The target is the C-terminal domain of a histone macro H2A1-like protein from Caldisphaera, a putative phosphatase: MHMFKLNNTVILIKLGDITQEEVEAIVNPANSYLIMGGGVAGAIKKKGGKIIEEEALKYSPIDIGKAVLTNAGKLKARFVIHSPTMKYPGELTNENNVRSSIKAALKIALEKGIKSIAFPGMGTGVGGISYNLGAKILIEEIKEFVEKNDHFEIIEIVAYEKEFYDELEKYAVSLLSNRI

The starting design is a 64-residue minibinder: MTIPVGFTDEELEKLLRLKNAGNREEMRKFLREIFAKHVNLSDDILEALAERMVETVFRYFKQQ

This is the structural model for those sequences.
Amino acid sequence: MHMFKLNNTVILIKLGDITQEEVEAIVNPANSYLIMGGGVAGAIKKKGGKIIEEEALKYSPIDIGKAVLTNAGKLKARFVIHSPTMKYPGELTNENNVRSSIKAALKIALEKGIKSIAFPGMGTGVGGISYNLGAKILIEEIKEFVEKNDHFEIIEIVAYEKEFYDELEKYAVSLLSNRI
Amino acid sequence: MTIPVGFTDEELEKLLRLKNAGNREEMRKFLREIFAKHVNLSDDILEALAERMVETVFRYFKQQ
Repeated sequence: MHMFKLNNTVILIKLGDITQEEVEAIVNPANSYLIMGGGVAGAIKKKGGKIIEEEALKYSPIDIGKAVLTNAGKLKARFVIHSPTMKYPGELTNENNVRSSIKAALKIALEKGIKSIAFPGMGTGVGGISYNLGAKILIEEIKEFVEKNDHFEIIEIVAYEKEFYDELEKYAVSLLSNRI
Repeated sequence: MTIPVGFTDEELEKLLRLKNAGNREEMRKFLREIFAKHVNLSDDILEALAERMVETVFRYFKQQ
């Protein structure tokens, strides 16, 4: 695990299962139709219950760049933030859509007063974003948001795969470890 | 202005030991020392940063 502090926010990089995290909200890298079939979305539905998807579907469809908040069913987290990285289930995505998705998740958390949030890899599953690019995007967007907003107590990035965890460490050390 | 602070493996190990021991005051002192190495801020601000981070560590870091 790696830990960084930026302003009043702790940024924590972990290797593990995001569905086990005890934060206020975990982020689902959704599609615009909010169908939770596989990958992280599938794991969230499997561990938290199909009620999560049923609640999300009431908002379907939502554009990339928007997000919705649902209850988290049986998860330890209180909420799930559904933020699309792609329009259709299983579609390839791109850097701009992934950046928009991360921003939307951070924005709704700010608006709802959510002080603790966990991100998985965004777009790095079936969406086809490399671990290198996915790590860069996450660290950059989180850094930018925290620099502009004194809101979060902690932001976690939870990598399922060691390879993604190593890329996250690389970018976090580079971007979040400065001296005066 | 924002100045990010990266924690070394040794610093993180010590924080986790202090967390597991419930040793809030020693953790606050240790965090203050770390922040003072990285930023040139008043004693009052350094104390406030350290105190806030003690609360975050105890809330979100779990014992093994």

The binder lays a short strand against the target's first strand, with backbone hydrogen bonds to target M3 and K5. Its third helix runs across neighbouring strands toward target E153 and I154. All structures and binding outcomes here are computed, not measured. Each design is compared with the reference, meaning the best design so far, and mutations always refer to the binder.

In the computational screen, R59K is predicted to weaken binding. R59, on the third helix, forms a salt bridge with target E153. Lysine keeps the charge, yet the mutant cannot be placed reliably on the target. Arginine's longer reach and broader hydrogen-bonding group may matter here.

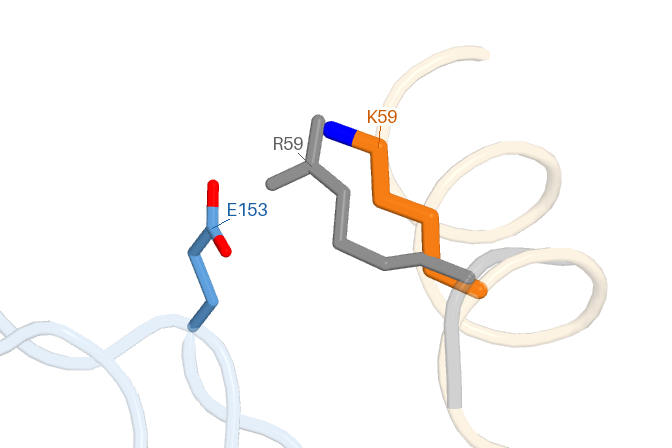
R59K overlaid on the reference pose near target E153, with the old side chain gray, the new one orange and target residues blue. The close-ups each come from a single predicted structure, whose polar contacts are dashed; a bond that most other predictions lack is treated as absent in the text.

Relative to the reference, L15I with Y60M weakens the predicted association. L15, on the first helix, only grazes target M3, whereas Y60 hydrogen-bonds to target S116 and E153 and rests against I154. Methionine cannot replace that hydroxyl, a plausible cost, but the binding mode is uncertain and neither mutation is tested alone.

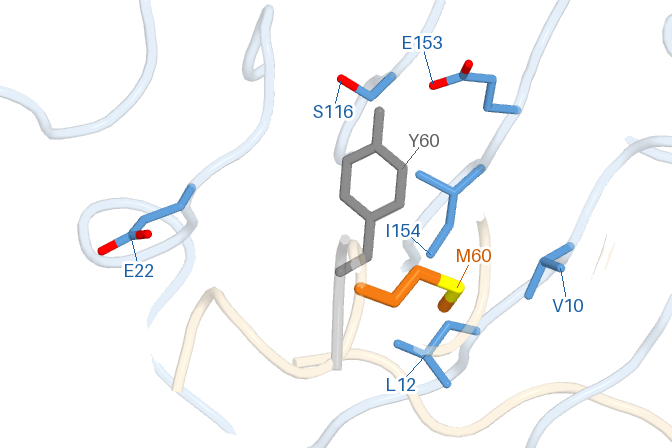
Y60M overlaid on the reference pose, near target S116, E153 and I154.

For M1A, V5I and Y60W together, the predicted effect is unfavorable. Binder M1 hardly reaches target N7, V5 pairs through its backbone with target K5, and Y60 again loses its hydroxyl. No dependable complex emerges, so extra bulk at 5 or 60 is only a suspect.

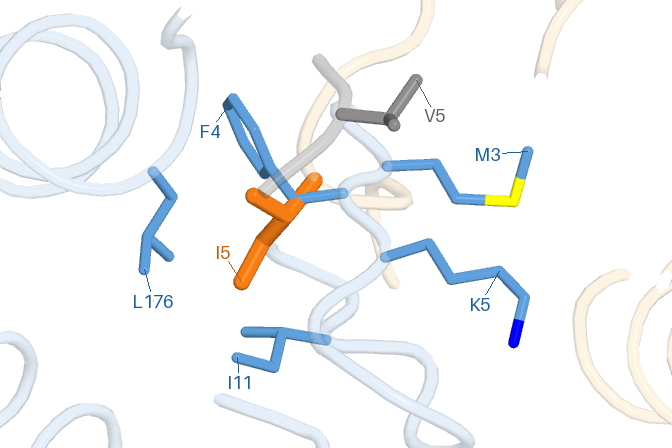
V5I overlaid on the reference pose, near target M3, F4, K5 and L176.

The screen predicts weaker binding for M53L with F61V. M53, on the third helix, lies against target M3, K5 and V10. Just past that helix, F61 covers target M1, M3 and L12. Valine may be too short for this hydrophobic patch, though the unresolved pose leaves the cause open.

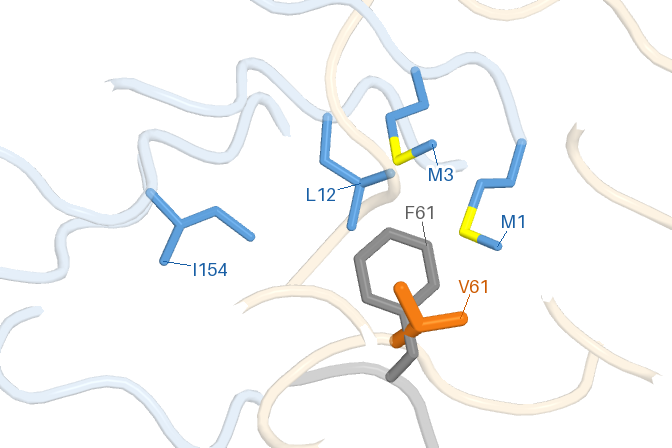
F61V overlaid on the reference pose, near target M1, M3 and L12.

Compared with the reference, F7K with F61L loosens the modelled association. F7, just after the binder's strand, makes a backbone hydrogen bond to target M3 and nestles against target M3 and F4. Lysine would put a charge on that greasy surface while leucine trims the cover at 61. The mutant's placement is too doubtful to separate the effects.

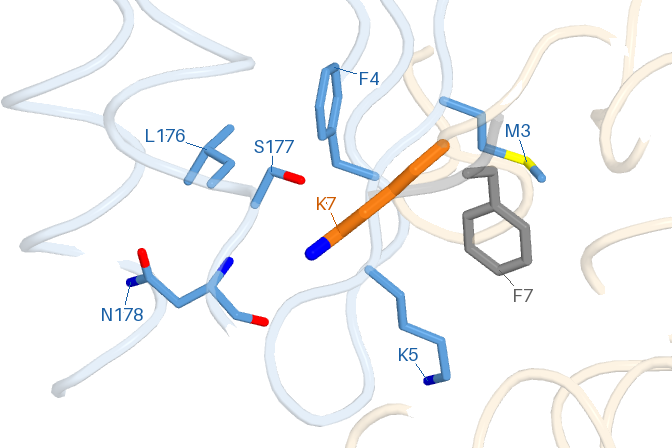
F7K overlaid on the reference pose, near target M3, F4 and K5.

G6R with Y60H comes out favorable for predicted binding. G6, in the strand, has only glancing contacts, while arginine reaches target F4 and V173 and forms a salt bridge with E169. H60 stays against target I154 but gives up tyrosine's hydrogen bonds in this model. Elsewhere, binder R52 gains a salt bridge with target D150, and binder T56 shifts from target V10 toward E153. The new arginine looks the likelier source of the gain, though it is not isolated. This pair becomes the reference.

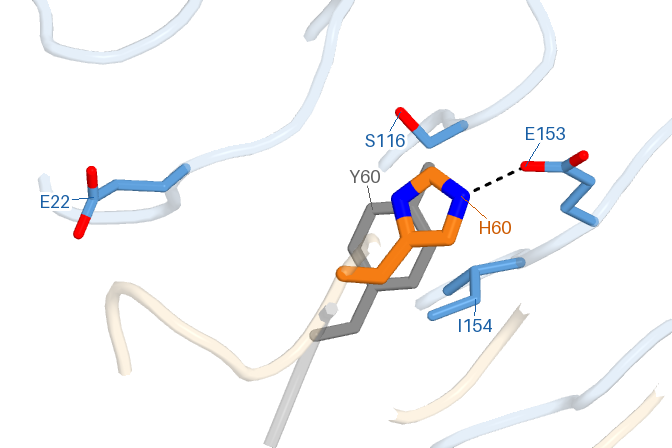
Y60H beside target E22, S116, E153 and I154.

P4H, R6W and H60W together are predicted to weaken binding. P4, in the strand, touches target L6, L176 and S177, and H60 touches target I154. Tryptophan at 6 cannot keep the salt bridge to target E169, and all three replacements bring sizeable rings. Without a trustworthy pose, either lost charge or crowding could be responsible.

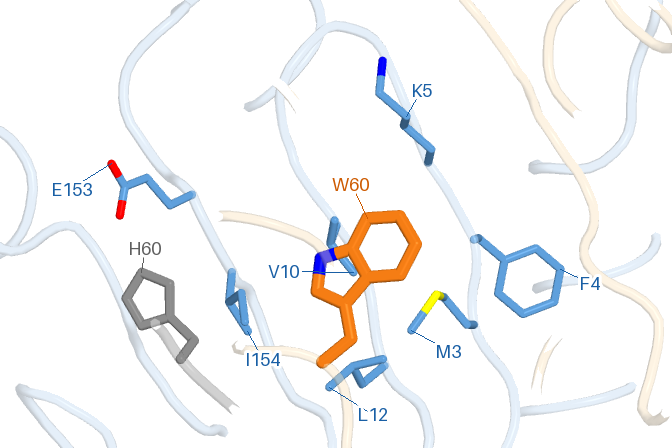
H60W overlaid on the reference pose, near target L12, E153 and I154.

Against the reference, V5Y greatly weakens the predicted association. V5 is the strand residue whose backbone pairs with target K5, and the mutant finds no settled position on the target. A large ring may disturb that pairing or the binder's own packing.

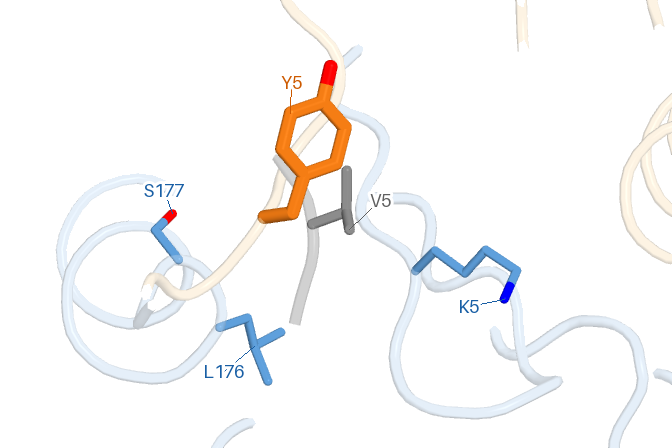
V5Y overlaid on the reference pose, near target K5, L176 and S177.

The computed effect of T56G is strongly unfavorable. T56, on the third helix, sits against target E153 and I154. Glycine removes that side chain and tends to destabilize helices, and either could explain why no clear binding mode remains.

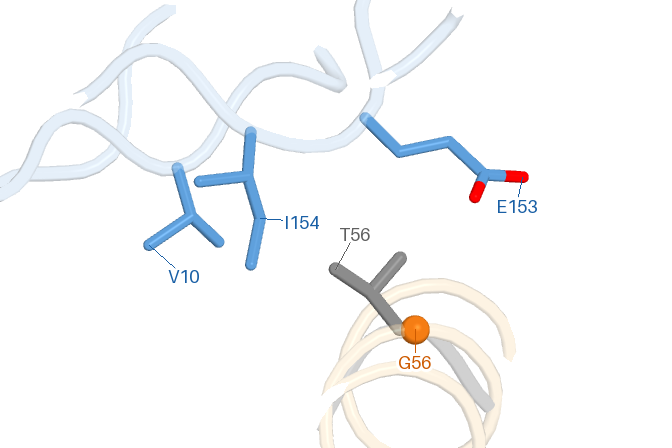
T56G overlaid on the reference pose, near target V10, E153 and I154.

In the screen, L15W, L49R and Q63F are predicted to weaken binding sharply. L15 now touches target M3, L49 on the third helix just brushes target K5 and N8, and Q63 has no lasting contact. Tryptophan could crowd the interface and arginine could repel target K5, but the model is too uncertain to say.

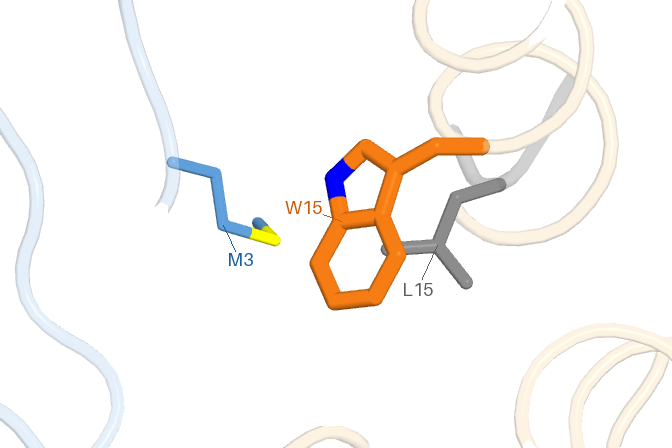
L15W overlaid on the reference pose, near target M3.

Relative to the reference, L49Q strengthens the predicted association. Where leucine made only passing contact, glutamine lies along target K5 and hydrogen-bonds to it. A neutral amide can accept a hydrogen bond from lysine without adding positive charge, which probably suits this spot. Q49 is carried forward.

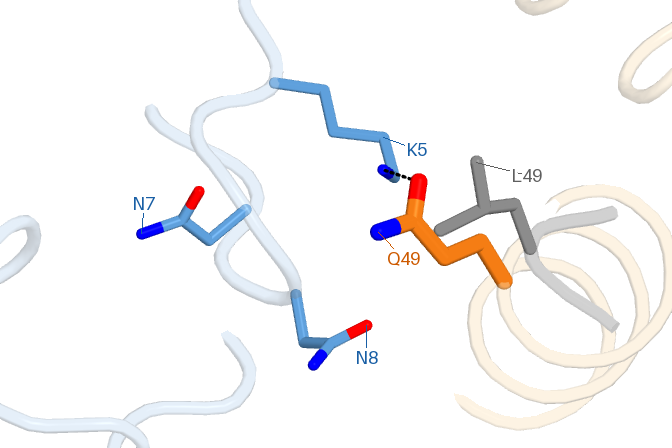
L49Q beside target K5, N7 and N8.

For I3V, H60Y and F61L, the predicted effect is favorable. V3, in the opening loop, keeps isoleucine's contact with target N178. H60 touches target I154 and, in the current reference, hydrogen-bonds to E153. The restored tyrosine does both and also bonds to target S116. L61 touches target M1 and L12, where phenylalanine touched M3 and L12.

Binder K62 also regains its salt bridge with target E22, while binder L15 and T56 lose contact with target M3 and E153, respectively. No single mutation can take the credit, but leucine is evidently tolerated at 61, which casts more suspicion on F7K in the earlier pair. All three enter the reference.

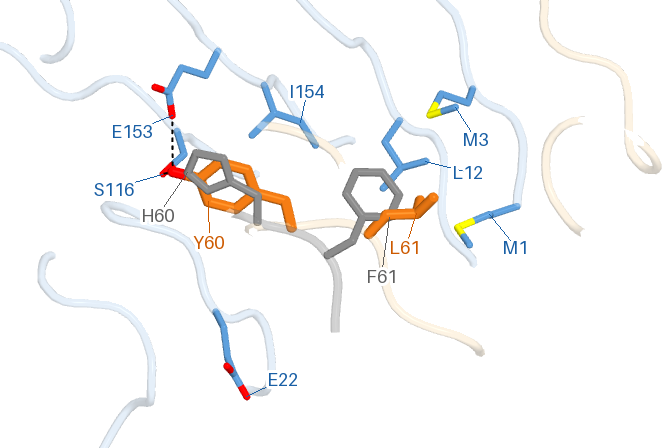
H60Y and F61L beside target M1, M3, L12, S116, E153 and I154.

F35I is predicted to leave binding about unchanged. Either side chain reaches from the second helix to target K5, so the ring seems dispensable. Binder Q49 gains some contact with that lysine, while binder M53 draws away from target M3 and V10. The reference keeps F35.

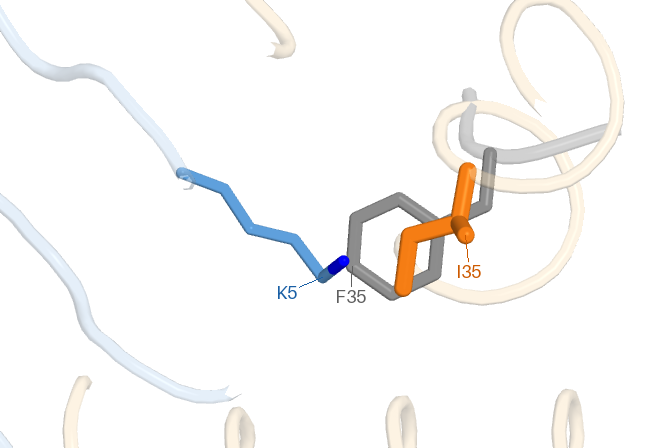
F35I beside target K5.

Compared with the reference, M53T tightens the modelled association. Methionine's packing against target M3, K5 and V10 gives way to a hydrogen bond from threonine to K5. Binder F7 now touches that lysine too, and binder Q49 and R52 hydrogen-bond to target N8, although R52 loses its salt bridge with target D150. A small polar partner for the lysine appears to be worth more than the lost hydrophobic surface. T53 is kept.

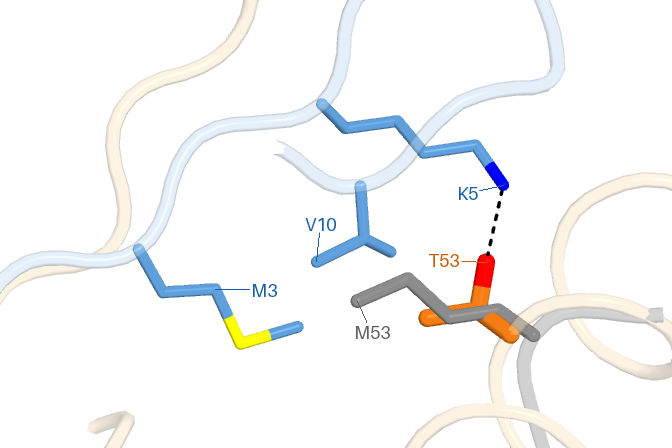
M53T beside target M3, K5 and V10.

P4Q has a favorable effect on predicted binding. Glutamine preserves proline's contacts with target L6 and L176, reaches R179, and hydrogen-bonds to the backbone of target L175 and S177, where a target helix ends. Binder V3 moves from target N178 to pair with the backbone of N7. Removing proline may let the strand pairing extend while the amide anchors the helix end. Q4 joins the reference.

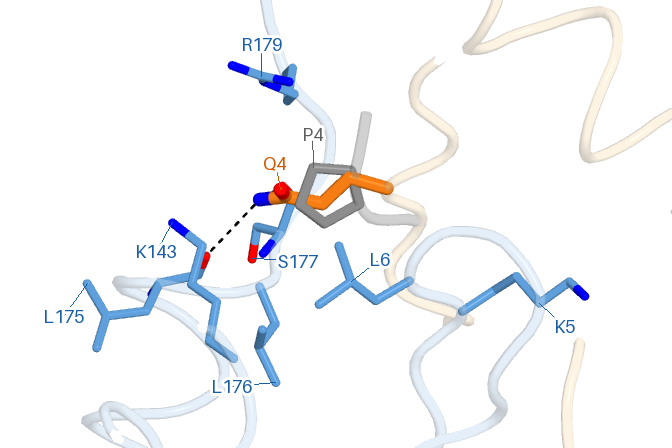
P4Q beside target L6, L175, L176, S177 and R179.

The screen predicts essentially unchanged binding for L12I. From the first helix, leucine touches target M1 and M3. Isoleucine keeps both and adds target H2 with no clear benefit, suggesting that either hydrophobic shape will do. L12 stays.

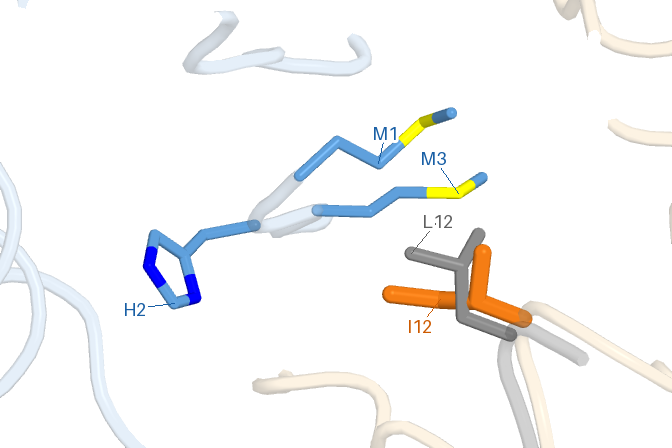
L12I beside target M1, H2 and M3.

The best design overall carries I3V, P4Q, G6R, L49Q, M53T and F61L, with Y60 restored. It is predicted to bind far better than the start, with a confidently modelled interface: MTVQVRFTDEELEKLLRLKNAGNREEMRKFLREIFAKHVNLSDDILEAQAERTVETVFRYLKQQ

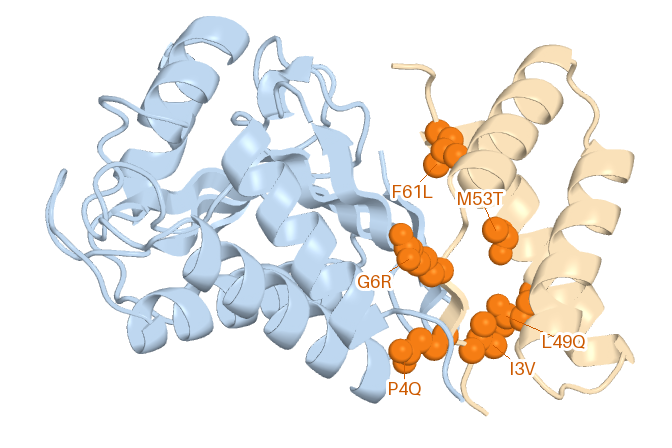
The final complex, with the target pale blue, the binder pale orange and side chains that differ from the start as orange spheres.

For this target, the predictions favor backbone pairing from binder V3, V5 and F7 to target N7, K5 and M3. Position 4 does well with glutamine, which combines packing with hydrogen bonds to the nearby helix end. Arginine fits at 6, lying against target F4 and V173, although its salt bridge with E169 is absent from the final model.

The patch around target M3, F4 and L12 appears to want hydrophobic cover, supplied by binder F7, L12, L15 and L61. Target K5 favors neutral polar partners, with glutamine at binder position 49 and threonine at 53 each improving predicted binding alone. Around target E153 and I154, the models favor T56 for packing, R59 for the salt bridge and Y60 for packing plus hydrogen bonds, with binder K62 pairing with target E22 nearby.

The clearest things to avoid are tyrosine at 5, glycine at 56 and lysine at 59. Lysine at 7, arginine at 49, valine at 61 and tryptophan at 6, 15 or 60 appear only in combinations predicted to bind worse, so the case against each is less certain.